Redesigning a minibinder against a nucleotidyltransferase domain protein

The starting design is a helical minibinder of 64 residues: SRERMLRMFPIYTELAYEEFSEEFAPLIYKEIPKLFEKYNDPEEAKRAVADLFEKYKKLEAAAQ

Its target is a polymerase beta nucleotidyltransferase domain-containing protein from the Terrabacteria group: MKYNLPDRILREIVSFAKEHSITKIILFGSRARGMNTERSDIDIAVYGGDFDGFYWDVKEKTHSLLMFDIVQADVSISDELKEEIEKDGVVIYEKA

Modelled complex:
Amino acid sequence: MKYNLPDRILREIVSFAKEHSITKIILFGSRARGMNTERSDIDIAVYGGDFDGFYWDVKEKTHSLLMFDIVQADVSISDELKEEIEKDGVVIYEKA
Amino acid sequence: SRERMLRMFPIYTELAYEEFSEEFAPLIYKEIPKLFEKYNDPEEAKRAVADLFEKYKKLEAAAQ
């Protein structure tokens, strides 16, 4: 993965996104900037769909010991986070 | 919370057997339930399992 996101994790996130009708997912934070370590959290902003179902599937069912910071971006996010996503965010899933 | 941890346990067991040898994976497997008993919060338990994996990565590397 170009942004140092393990392929297995990405495939699982996309599978959960489809199951919950998520419309878009944007990676942000150190992994999006390419400044992460192997142990860095995975920071994702999530748009549309069944956010709660997606959130718990990622937290409980991913085959990873990494911590996820999962933000419901279509409801309310800080101006600082909006700016970070616009500057550095990488779209990792978008519904066709 | 106990139901969530029960669903997470098989996943972490599978990871141990994927990442470690037949000599070390069973040792990790025996430790995971103890961590799940020690921590009532699933995120704390997950972090403890991650630390356990790092410990055993060093031990396995040293055994080479």

Binder helix 1 lies along target W56, E60 and K61 and the loop that follows, while helix 3 meets target L65 to M67 and R39. Both helices converge on target L65. All structures and outcomes here are computed predictions, plausible but untested by experiment.

1. Binder L15, in helix 1, rests against target H63 and S64. What is the net effect of L15S on predicted binding? Result: A large loss, so the starting design remains the current lead. The variant has no reliable pose, perhaps because serine is too small and polar to replace leucine against the loop.

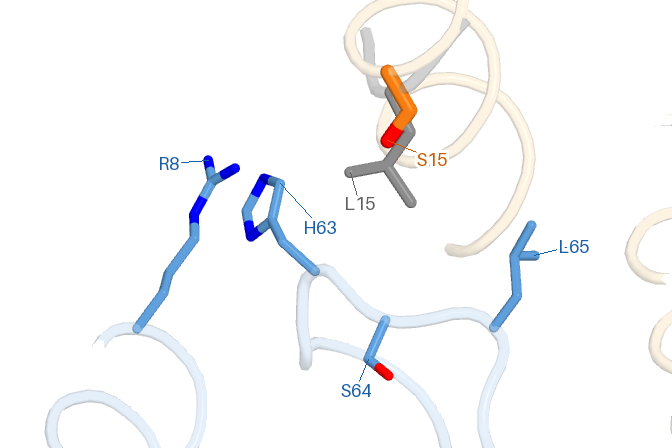
L15S laid onto the earlier pose, with the old side chain gray, the new one orange, and target R8, H63, S64 and L65 blue. Dashes in these pictures mark polar contacts in a single prediction; the text follows the consensus of the predictions, so the two can differ.

2. Binder Y29, in helix 2, has no lasting contact with the target. Is Y29K neutral for predicted binding? Result: No, it is beneficial, and the variant becomes the current lead. K29 also stays off the target, while binder E14 gains a salt bridge to target R8. The benefit is presumably indirect.

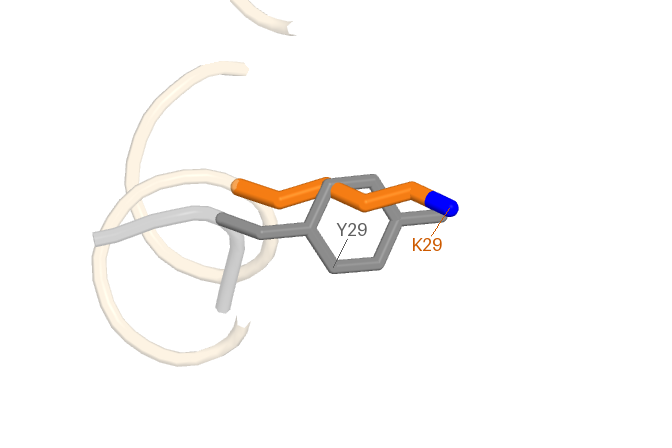
Y29K, with no target residue near enough to draw.

3. Binder E14 forms that salt bridge and hydrogen-bonds to target H63. Is E14Q expected to hurt binding? Result: No, it is essentially neutral, and is not kept. Q14 retains the hydrogen bond, but the bridge goes, as does binder A50's contact with target L65. The charge here seems dispensable.

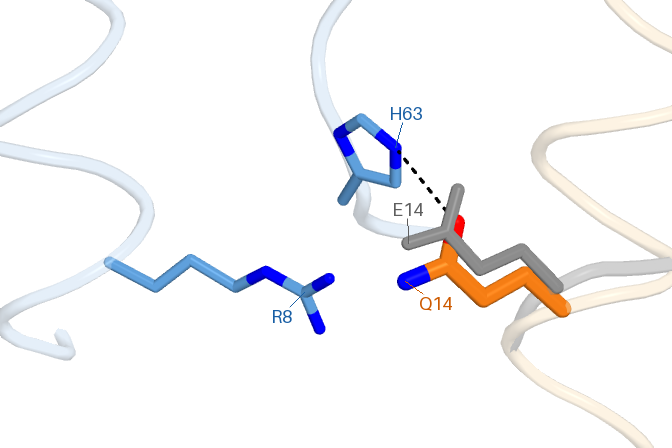
E14Q beside target R8 and H63.

4. Binder L15 lies against target H63 and S64. Does L15F make the binder stickier in the model? Result: No, far less sticky. F15 keeps both contacts and reaches target L65, but binder E14 loses its bridge and binder E43 leaves target M67. The larger ring may shift the surrounding fit.

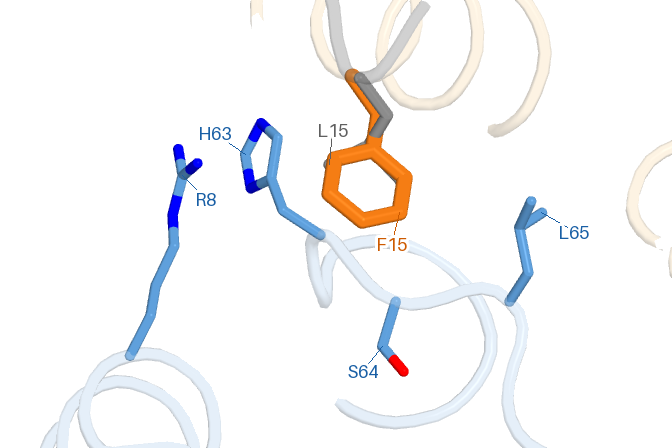
L15F beside target R8, H63, S64 and L65.

5. Binder K46, in helix 3, touches target L65 and M67 and hydrogen-bonds to the backbone of L66. What does K46Y do to predicted binding? Result: It causes a large loss. The binder can no longer be placed with confidence. A rigid ring probably cannot copy lysine, whose flexible stem lies along nonpolar groups while its tip reaches the backbone.

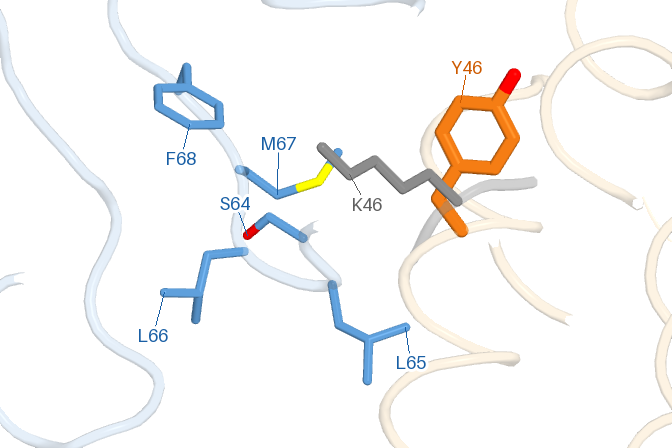
K46Y beside target S64 through F68.

6. Binder R4, in helix 1, leans on target W56 and E60 and forms a salt bridge with E60. Is R4L neutral for modelled binding? Result: No, it is detrimental. L4 touches only E60, without the bridge, though binder K46 adds packing against target L66. Arginine's reach and charge probably both help.

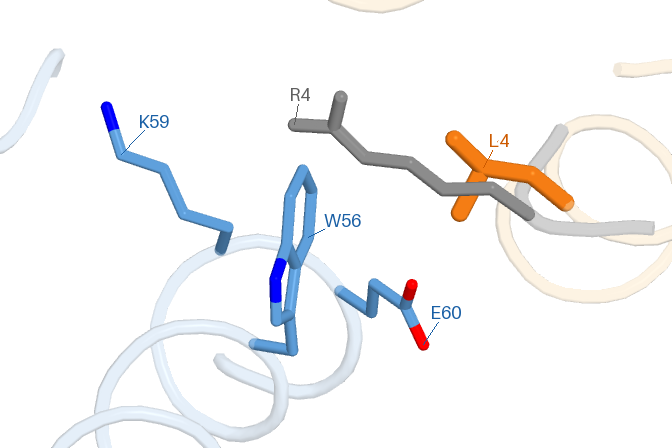
R4L beside target W56, K59 and E60.

7. Binder Y12, in helix 1, sits against target L65. Is Y12I predicted to hurt binding? Result: Yes, severely. I12 only grazes L65, although binder L15 now reaches that residue. The shorter side chain likely cannot cover the target leucine as the ring does.

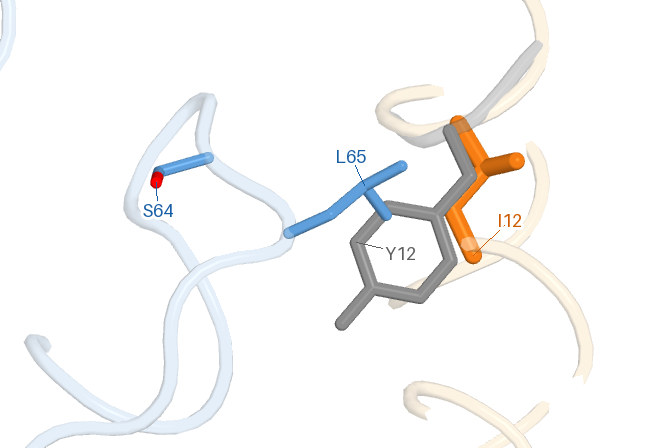
Y12I beside target S64 and L65.

8. Binder F53 meets target L65 from helix 3. Is F53Y expected to make the binder stickier? Result: No, less sticky. Y53 still meets L65, so the contacts do not explain the loss. Placing a hydroxyl in nonpolar surroundings may carry a cost.

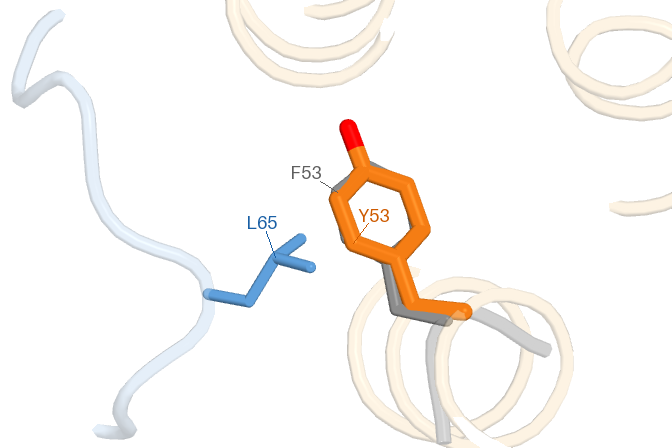
F53Y beside target L65.

9. Binder V49, a helical turn from F53, also touches target L65. What is the net effect of V49W on computed binding? Result: A large loss. W49 keeps that contact, binder E14 and L15 gain packing against target H63 and L65 respectively, and binder K46 hydrogen-bonds to the backbone of target S64. Despite these additions, the bulky indole may distort the pocket around L65.

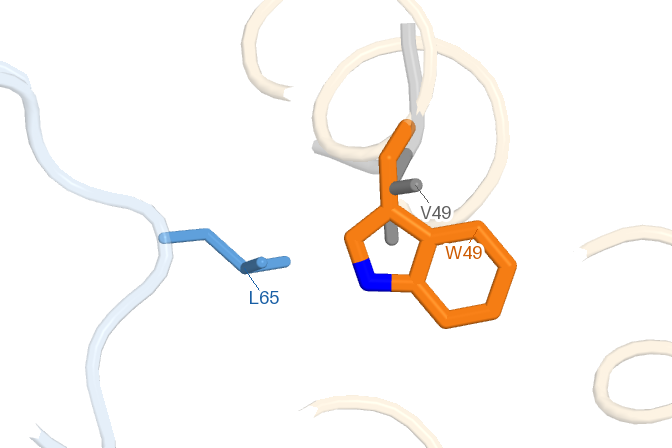
V49W beside target L65.

10. Binder Y12 presents its side chain to target L65. Is Y12E neutral for predicted binding? Result: No, it is very detrimental. E12 hardly reaches L65, and binder R4 loses target W56 and E60. Binder L15 gains target L65, and binder K46 bonds to the backbone of target S64. As with Y12I, the missing ring is a likely cause, perhaps worsened by charge beside a leucine.

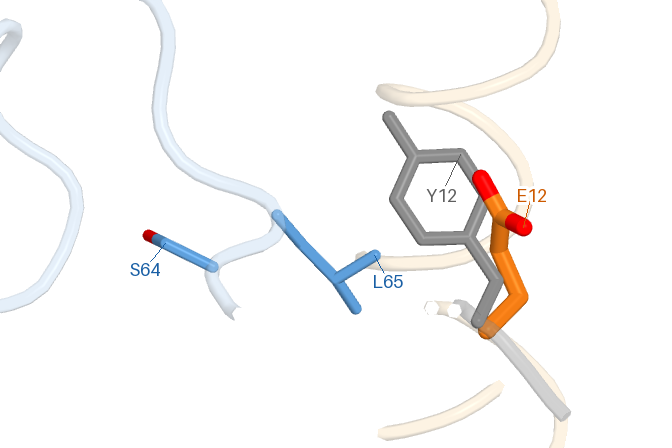
Y12E beside target S64 and L65.

11. Binder L15 contacts target H63 and S64. Does L15I hurt binding in the model? Result: Yes, binding suffers. I15 keeps both contacts, but binder A50 parts from target L65. Taken with the larger losses for serine and phenylalanine, this suggests that leucine's shape matters as well as its size.

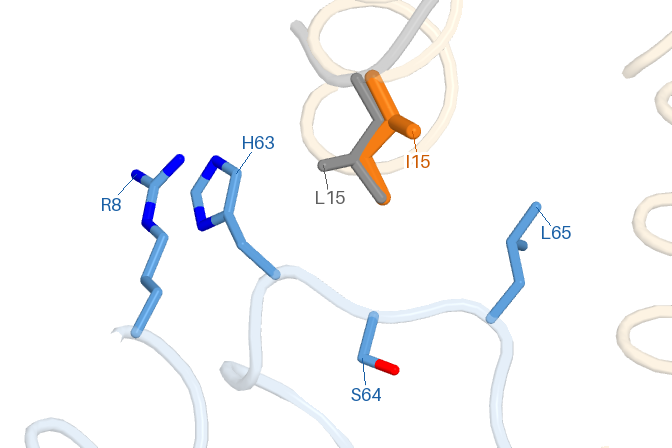
L15I beside target R8, H63, S64 and L65.

12. Binder I11, in helix 1, nestles against target K61 and H63. Is I11L predicted to make the binder stickier? Result: No, less sticky. L11 has the same partners, but binder E43 and A50 lose target M67 and L65 respectively. Moving the side-chain branch may subtly change how the whole binder sits.

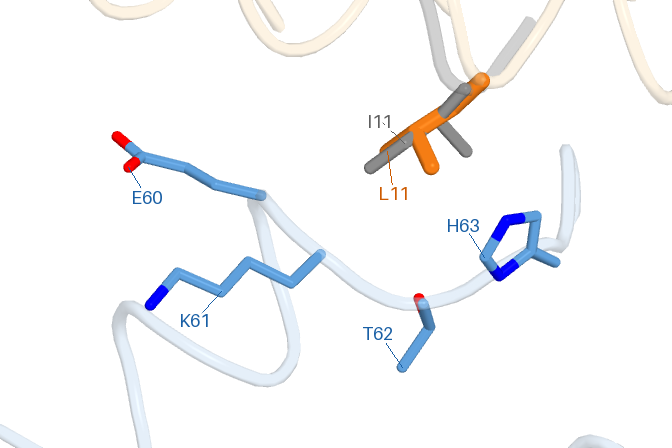
I11L beside target E60 through H63.

13. Binder A50, in helix 3, touches target L65. What does A50W do to predicted binding? Result: It brings a net loss. W50 reaches target R39, L65 and L66, and binder L15 and K46 add packing on L65 and L66 respectively, while binder E14 loses its bridge. The extra contacts may reflect crowding more than a good fit.

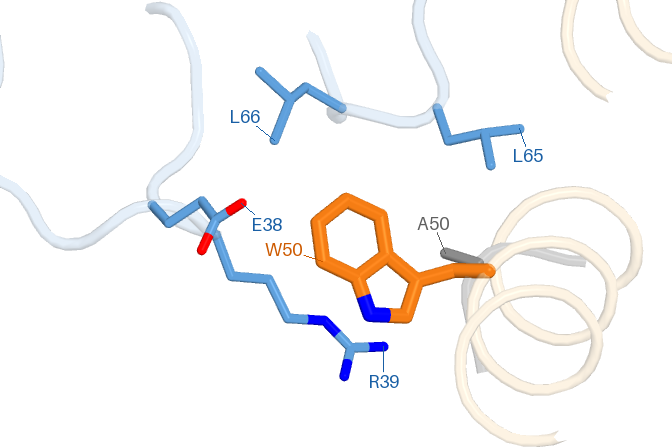
A50W beside target E38, R39, L65 and L66.

14. Binder M8, in helix 1, rests on target E60. Is M8R neutral for modelled binding? Result: No, it is beneficial, and it joins Y29K in the current lead. The new arginine only brushes target K59 and E60, so direct contacts do not explain the gain. Positive charge near acidic E60 may help at a distance.

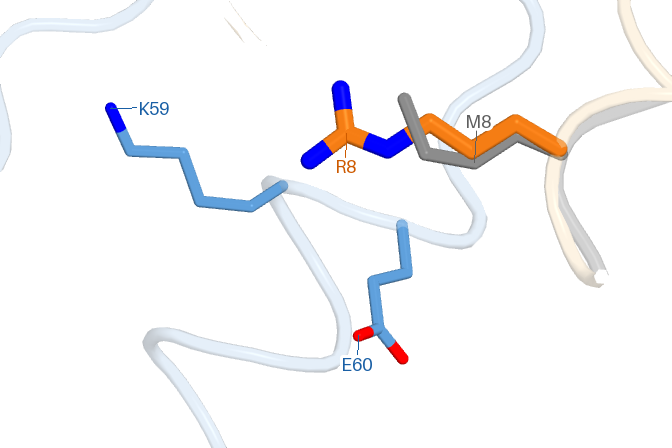
M8R beside target K59 and E60.

15. Binder E54, in helix 3, lies against target R39. Is E54D expected to hurt binding? Result: No, it is essentially neutral, and the current lead keeps E54. The shorter D54 scarcely reaches R39, suggesting that close packing matters little here, at least with the negative charge retained.

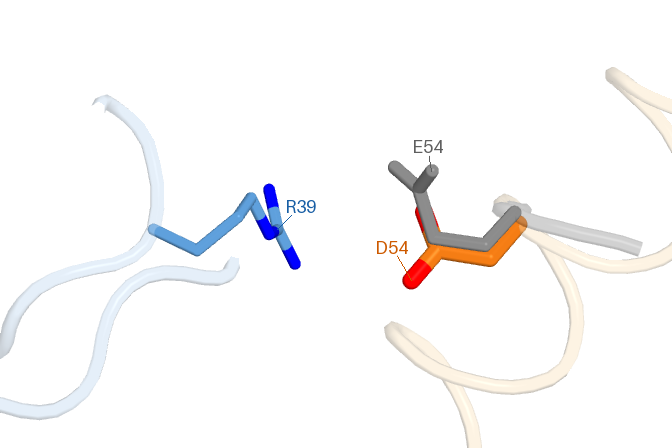
E54D beside target R39.

16. Binder I11 sits against target K61 and H63. Does I11Q make the binder stickier in the model? Result: No, far less sticky. Q11 touches target K61, T62 and H63 and hydrogen-bonds to the backbone of E60. Binder R8 forms a salt bridge with E60 and binder F9 packs against it, but binder R4 loses both target W56 and E60. As with I11L, replacing isoleucine seems to disturb contacts elsewhere.

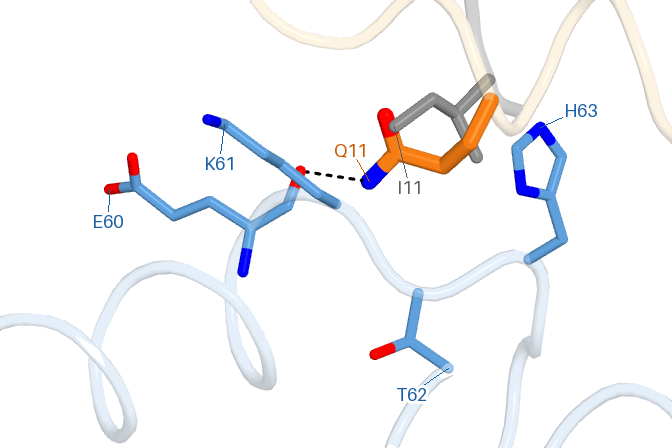
I11Q beside target E60 through H63.

17. Binder F53 flanks target L65. What is the net effect of F53P on predicted binding? Result: A large loss. P53 makes no lasting contact, binder R4 stops packing against target E60, and binder I11 leaves target K61 and H63. Binder R8 instead bonds to the backbone of target K59, and binder F20 meets L65. Proline removes the ring and probably disrupts helix 3.

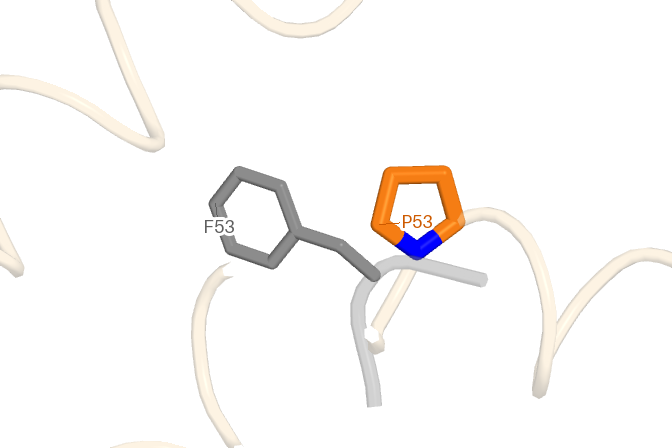
F53P, with the old binder laid onto the new pose and no target residue near enough to draw.

The best design is Y29K+M8R, which has a confidently modelled interface and is predicted to bind far better than the start: SRERMLRRFPIYTELAYEEFSEEFAPLIKKEIPKLFEKYNDPEEAKRAVADLFEKYKKLEAAAQ

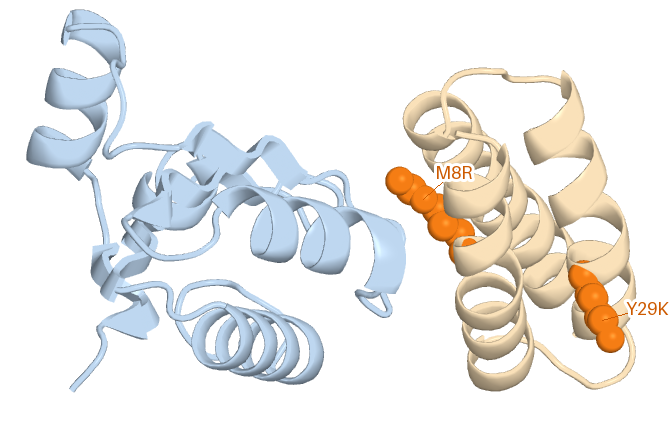
The final complex, with the target pale blue, the binder pale orange and the Y29K+M8R side chains as orange spheres.

The predictions favor a binder that closely fits the target loop around L65. That means aromatic Y12 and F53, small V49 and A50, and K46 reaching the loop's backbone. Against target K61, H63 and S64, they favor the particular shapes of binder I11 and L15, where even swapping leucine and isoleucine costs something.

Near target E60, they favor arginine at binder positions 4 and 8, alongside the untested R7. Lysine is preferred to tyrosine at position 29, away from the interface, and positions 14 and 54 tolerate the conservative edits tried. The changes to avoid are extra bulk around target L65, polar replacements for the binder's packing residues, and proline in helix 3, even when they bring new contacts.